The target is a STAS domain-containing protein from Chloroflexota.

Target sequence: MEIKTFIENGRVPVTVIHVDGNLDSSSYETFQSQVDDLIDAGAHFILLDLSHAKFISSAGFRAFNKIFNKLRALHPDTTLSDEDLKIGIAAGTYKSPHLKLLNLSDEARTAFEMAGFDLFIETFTDMKTAVASF

Starting minibinder sequence: SVSEEELERIRRKVERVMELAEELKRNGPDEEKIDEAFRLNHELASTPEGRRAYRAVVAERPGFDALFDFHFSQ

Here is the predicted structure of the unmutated complex.
């Protein structure tokens, strides 16, 4: 598993991360470390391009959860209270402003939705639309 | 058709996920409990019966609170 990154400028600079290879128990630590390094270097808006990451294990989804919470913790001025967040998620009005996915495979989508990520993480199939959504 | 034994295994997994969520809410983050919750969720996602059982619980208010707790309790 390897990543490649570049910036797409929409309303904000979006860090696009191409993930090439599966996200599983053998690769998730490297993936997590590399994304953490990007966040620590100033990436605030992250789009994960999963077009070449067909398989995502539970360890991969755990890494998505950790990345989501790291970005949420670093932006307290835009973070809703737990009560307001629950209301927004239940109403379908809250989506993460900092983490979005592009090209999630059909195979991975079932587990993604079962983990509940679809309630608060937006997914896209078009790069321009995804970048514009930040 | 799905056997009664398989349905019981599915119910136990859903119950265990809800227990883990309650423990995380009471006691704060625990890496092993969060990892177990993600593993059980992934197992439940592997069959239509598991997906239906979990979504039915999550769609209720107590199930939604459990989902929130293990995603946002970090």

Every structure and binding outcome described here is a computational prediction, not a measurement.

What happens when the binder takes Arg61Lys and Phe70Leu, both in helix 4? The pair is predicted to boost binding greatly. Position 61 has no stable contact with the target before or after, and position 70 only grazes target Asn65, so the contacts do not explain the gain. Both substitutions enter the template, the best design so far, on which each new round builds.

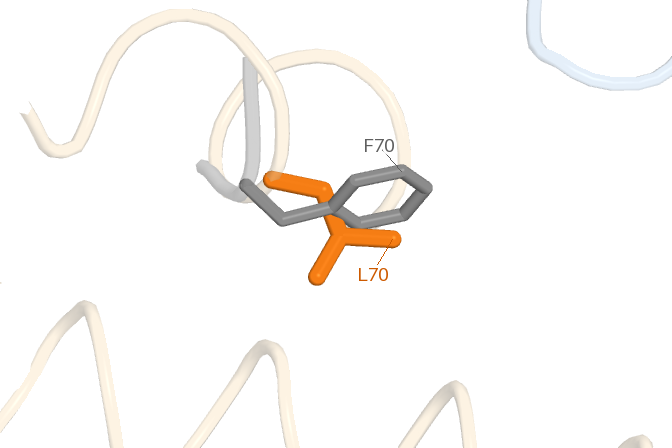
Phe70Leu, with the old side chain gray and the new one orange; target residues, blue in other close-ups, are too distant to be drawn. Throughout, dashed lines are the polar contacts of just the one model drawn; the text goes by what most predictions agree on, which may be fewer bonds.

How do Leu67Phe and Phe72Asp fare in the same helix? They are predicted to diminish binding sharply. In the template, Leu67 rests on target Gly116, and Phe72 nestles among target Phe68, Arg72, Leu85, Ile89 and Phe120. The variant cannot be placed reliably, but a carboxylate probably suits that largely hydrophobic pocket poorly. The template stands.

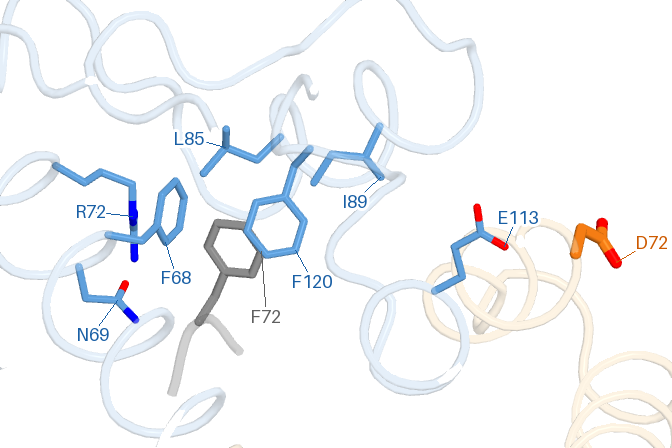
Phe72Asp overlaid on the template's pose, with target Phe68, Arg72, Leu85, Ile89 and Phe120.

What about Glu31Lys in helix 2, together with Phe72Ile? Predicted binding is again greatly diminished, and neither is kept. Binder Glu31 forms salt bridges with target Arg62 and Lys66, which a lysine would likely repel, while isoleucine may underfill the pocket at position 72. With no dependable pose, both reasons are inferences.

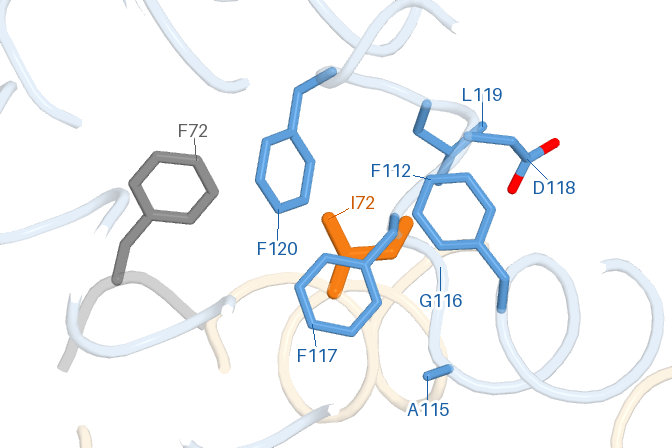
Phe72Ile overlaid on the template's pose, with target Ala115, Gly116, Phe117, Leu119 and Phe120.

What comes of pairing Arg55Ile in helix 3 with Phe72Val? This round is predicted to diminish binding strongly and is set aside. Binder Arg55 lies against target Met114 in the template, but the variant's contacts are uncertain. Valine is hydrophobic, yet perhaps too small to replace an aromatic ring.

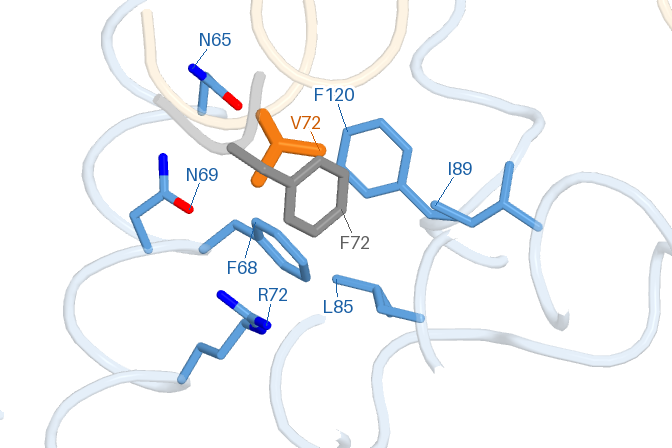
Phe72Val, with target Phe68, Arg72, Leu85, Ile89 and Phe120.

How does the binder respond to Arg52Lys in helix 3 and Phe68Ile in helix 4? Together they are predicted to boost binding. Position 52 makes no lasting contact either way. The binder's Phe68 touches target Asp82, Leu85, Lys86 and Ile89, whereas Ile68 keeps only Lys86 and Ile89, and binder Lys25 now approaches the like-charged target Lys86. A smaller side chain may fit more easily, though the contacts offer no clear reason. Both substitutions join the template.

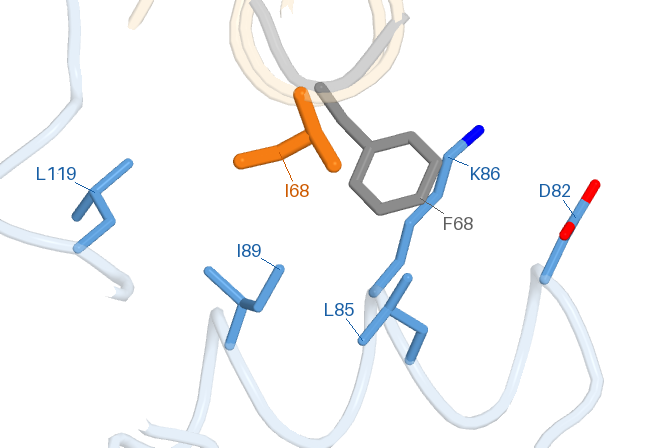
Phe68Ile, with target Asp82, Leu85, Lys86, Ile89 and Leu119.

What do the helix 2 neighbors Asn41Ile and His42Arg do? They greatly diminish predicted binding and are dropped. Binder Asn41 only brushes target Met114 and Ala115, but His42 hydrogen-bonds to the backbone of target Ile56 and sits against Ser57, Ser58 and Phe61. No reliable pose emerges; a long arginine may be unable to reproduce that close fit.

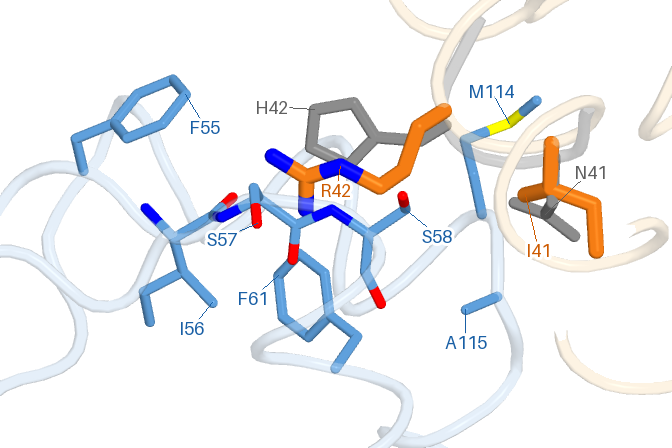
His42Arg and Asn41Ile overlaid on the template's pose, with target Ile56, Ser58, Phe61, Met114 and Ala115.

And Glu31Arg with Arg39Met, also in helix 2? These are predicted to diminish binding steeply, so the template is unchanged. Position 39 skims target Ser58 before and after. Position 31 loses its salt bridges and puts a positive charge beside target Arg62. That reversal is the likelier cause, even though binder Asp35 gains packing against Arg62.

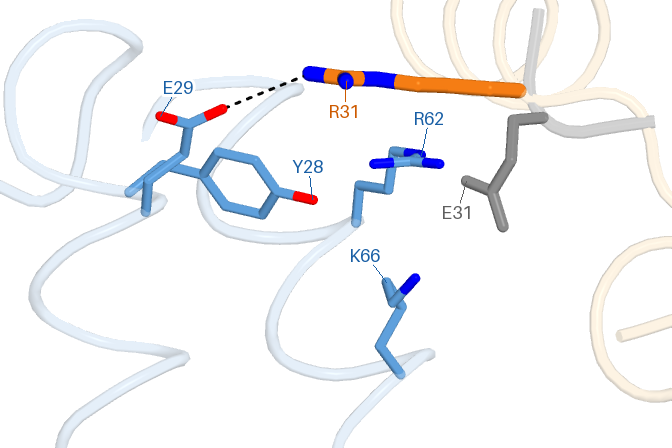
Glu31Arg, with target Tyr28, Glu29, Arg62 and Lys66.

What follows from Glu31Ser combined with Leu67Phe? Modelled binding is greatly diminished, and the pair is discarded. Ser31 scarcely reaches target Arg62 and Lys66. Phe67 spreads from target Gly116 onto Ala115 and Leu119, while binder Arg55, Phe64 and Asp65 lose contacts. Removing the acid may be costly even without reversing its charge, or the bulkier ring may unsettle its neighbors.

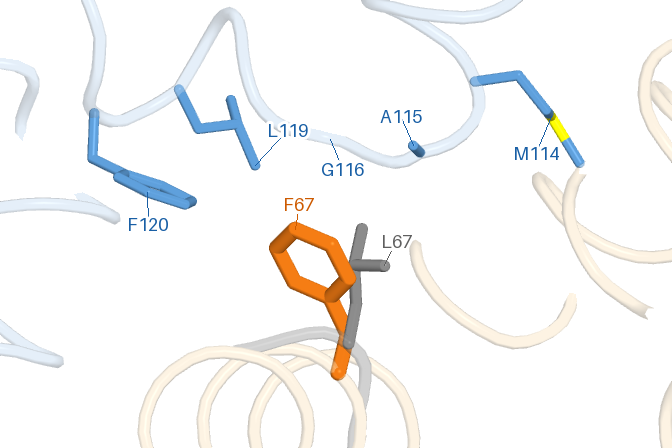
Leu67Phe, with target Met114, Ala115, Gly116, Leu119 and Phe120.

Where do Ala45Met in helix 2 and Asp65Tyr in helix 4 lead? They are predicted to diminish binding severely. The binder adopts a different pose: position 45 moves from target Ala111 and Met114 to Asp106, Glu107 and Thr110, and position 65 leaves target Lys86 for faint contacts around Gly116. Methionine may not fit where alanine does. Neither is carried forward.

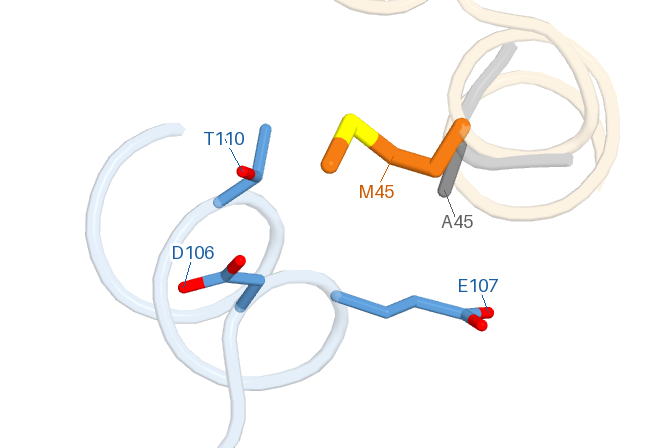
Ala45Met, with the old binder overlaid on the new pose beside target Asp106, Glu107 and Thr110.

What is the effect of His42Ala and Ile68Tyr? The combination is predicted to diminish binding and is not adopted. Ala42 loses the hydrogen bond to target Ile56 and retains only a light touch on Ser58. Tyr68 adds target Leu85 to its contacts, and the salt bridge to target Lys86 passes from binder Asp69 to Asp65. The missing histidine is a plausible cause, though it is not isolated.

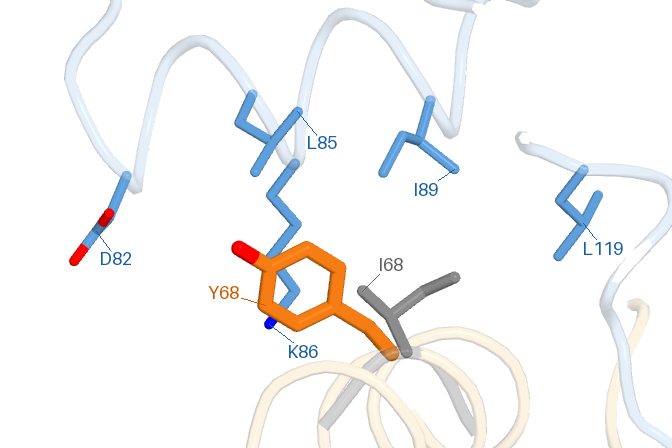
Ile68Tyr, with target Asp82, Leu85, Lys86, Ile89 and Leu119.

How does helix 3 take Arg51Phe and Tyr54Trp? Predicted binding is diminished, and the template stays. Both original residues lean on target Met114, as do their replacements. Phe51 also reaches target Thr110, and Trp54 hydrogen-bonds to the Met114 backbone. These added contacts leave the decline unexplained.

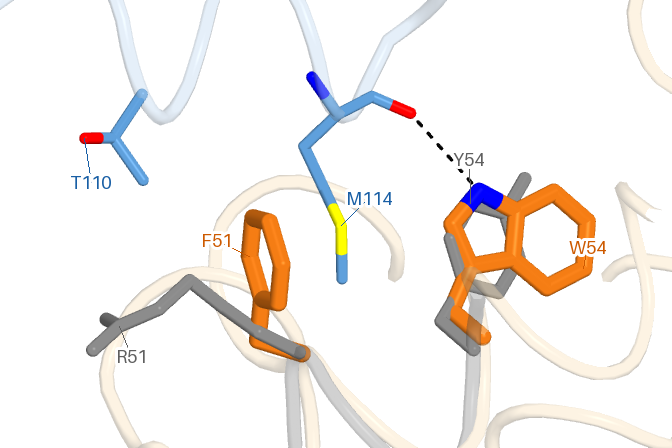
Arg51Phe and Tyr54Trp, with target Thr110 and Met114.

What if Arg51Thr accompanies Phe72Gln? The two are predicted to diminish binding heavily and are left behind. The variant finds no trustworthy pose. Threonine may fall short of target Met114, and glutamine offers a polar amide to a pocket that seems to prefer a hydrophobic ring.

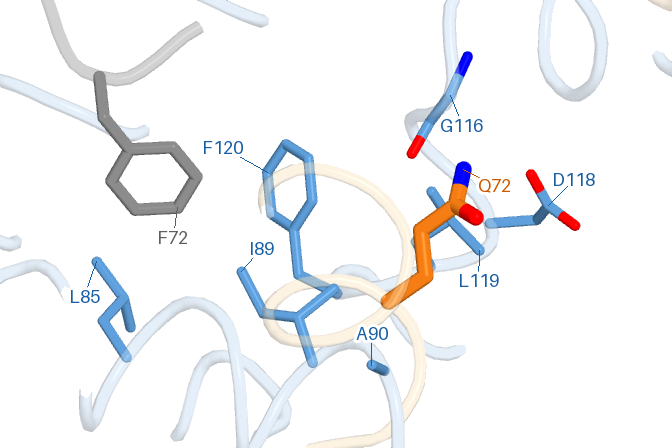
Phe72Gln overlaid on the template's pose, with target Leu85, Ile89, Leu119 and Phe120.

What do His71Trp and Gln74Tyr bring to the binder's C-terminal end? They are expected to diminish binding greatly. Trp71 keeps the backbone hydrogen bonds to target Asn65 and Asn69 and the packing against Phe117 and Phe120, but loses histidine's side-chain bonds to Asn65 and the Ala115 backbone. Tyr74 still touches target Asn69 and adds contacts, including a hydrogen bond to Arg62. Those gains may not repay the lost polar fit, and neither substitution is retained.

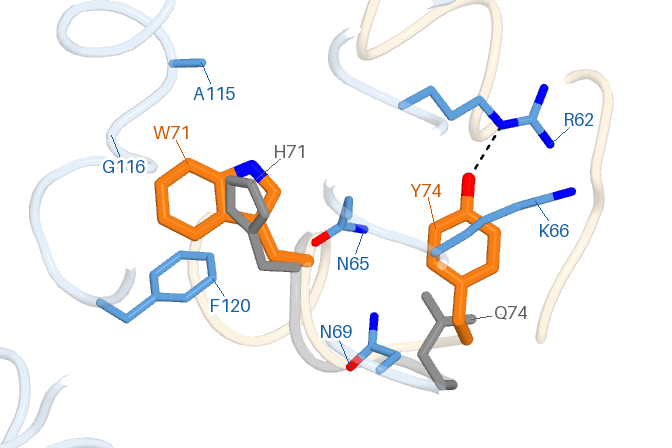
His71Trp and Gln74Tyr, with target Arg62, Asn65, Asn69, Ala115 and Phe120.

How do Phe38Thr and His42Tyr play out in helix 2? Binding is sharply diminished in the prediction, leaving the template as it is. Binder Phe38 normally lies against target Phe61, Arg62, Asn65 and Phe117. The variant's placement is uncertain, but threonine probably covers less of that surface, and tyrosine may miss histidine's bond to target Ile56.

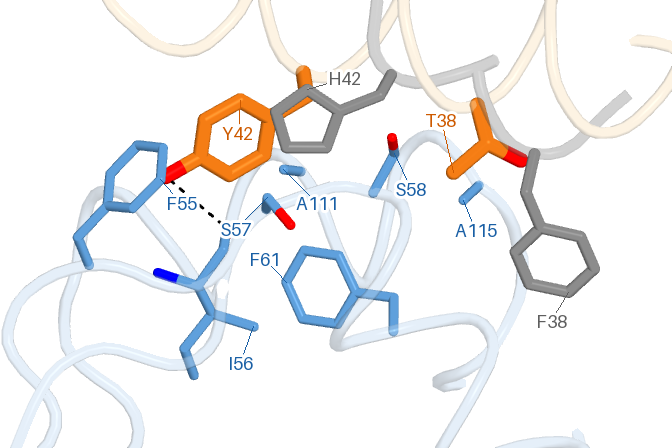
His42Tyr and Phe38Thr, with target Ile56, Ser57, Ser58 and Phe61.

What results from Phe64Ile and Phe72Trp in helix 4? This pair is predicted to diminish binding by a wide margin and is not kept. Trp72 stays in the pocket, trading target Leu85 for Lys86. Position 64 gives up target Ile89 and Leu119, keeping only Ala90, and binder Asp65 and Leu67 lose contacts too. Either size change could be loosening the helix's fit.

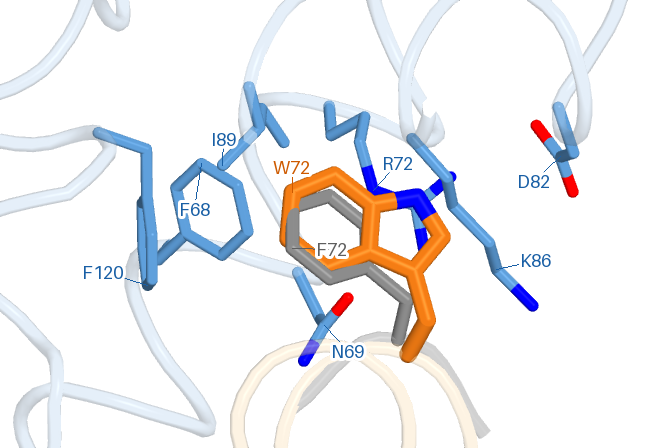
Phe72Trp, with target Phe68, Arg72, Lys86, Ile89 and Phe120.

What about Glu31Arg alongside Phe38Gly? They strongly diminish computed binding, and the template holds. No convincing pose is found. Arginine presumably faces repulsion from target Arg62 again, while glycine removes the ring that meets target Phe61 and Phe117 and may destabilize helix 2.

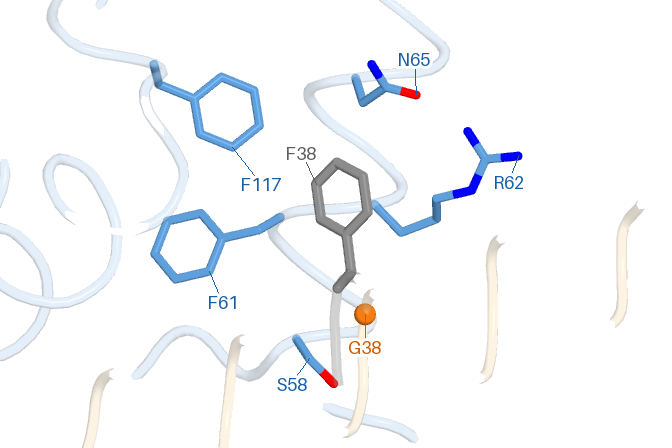
Phe38Gly overlaid on the template's pose, with target Phe61, Arg62, Asn65 and Phe117.

How do Ile34Val in helix 2 and Arg51Glu compare with the template? They are predicted to diminish binding and are passed over. Position 34 still meets target Arg62, and position 51 still meets target Met114. Binder Arg55 gains a salt bridge to target Glu113 and binder Ala45 reaches target Thr110, while binder Asp65 and Gln74 lose packing. These mixed changes point to no single cause.

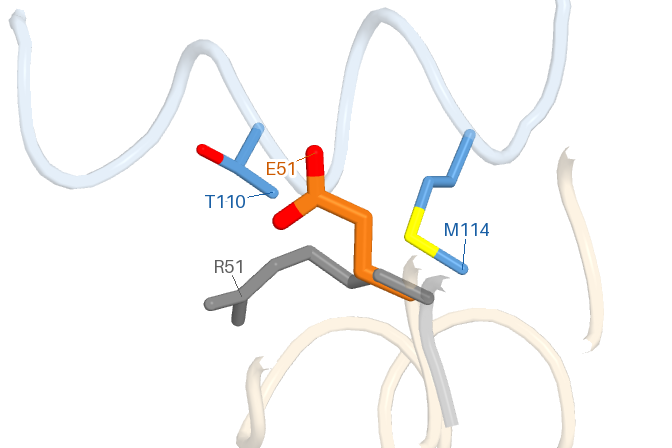
Arg51Glu, with target Thr110 and Met114.

What happens with Ile34Arg and Ala45Arg? Both together are predicted to diminish binding greatly, and neither is adopted. The pose is unresolved, but Arg34 would bring positive charge toward target Arg62, and Arg45 would probably crowd target Ala111 and Met114, as methionine may do.

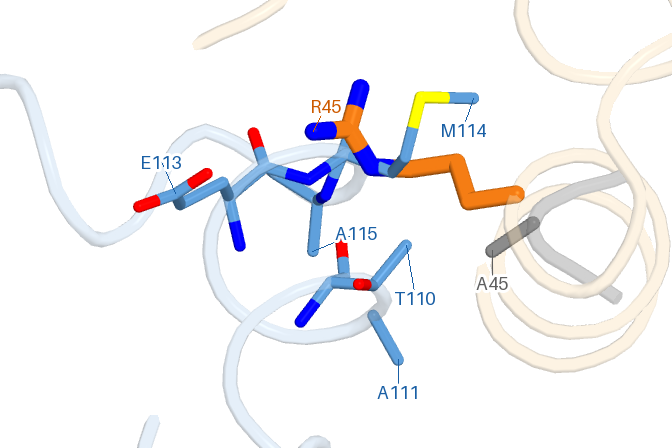
Ala45Arg overlaid on the template's pose, with target Thr110, Ala111, Glu113 and Met114.

The best design overall carries Arg52Lys, Arg61Lys, Phe68Ile and Phe70Leu. Together they are predicted to boost binding greatly over the start, with a confidently modelled interface.

Final sequence: SVSEEELERIRRKVERVMELAEELKRNGPDEEKIDEAFRLNHELASTPEGRKAYRAVVAEKPGFDALIDLHFSQ

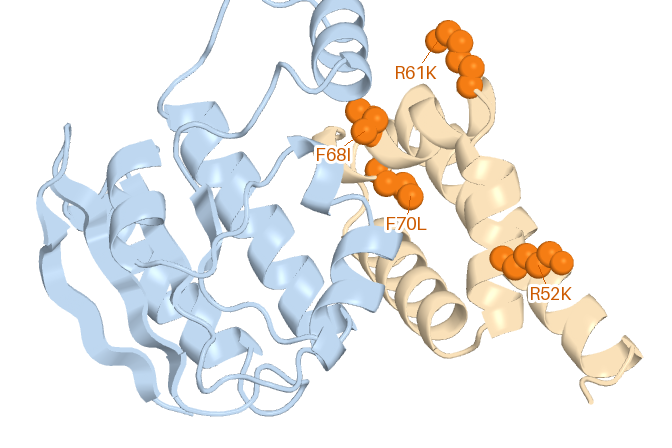
The whole final complex, with the target pale blue, the binder pale orange and the side chains that differ from the start as orange spheres.

What does this target want from a binder? The predictions favor an interface carried mainly by helices 2 and 4, although paired substitutions leave each residue's share an inference. On binder helix 2, they favor acids at 31 and 35 facing the basic patch of target Arg62 and Lys66, isoleucine at 34, phenylalanine at 38 against target Phe61 and Phe117, histidine at 42 bonded to the target Ile56 backbone, and a small residue at 45. On helix 3, Arg51, Tyr54 and Arg55 cover target Met114.

On binder helix 4, the predictions favor phenylalanine at 64 and 72, aliphatic side chains at 67 and 68, acids near target Lys86, and histidine at 71 for its hydrogen bonds. They disfavor positive charge facing target Arg62, bulk at binder position 45, and replacement of binder Phe38, His42 or His71. Every variant that replaces binder Phe72, whether with a smaller, polar or larger residue, is predicted to bind much less well. Extra contacts alone do not reliably boost predicted binding; the gains come with these central residues left intact.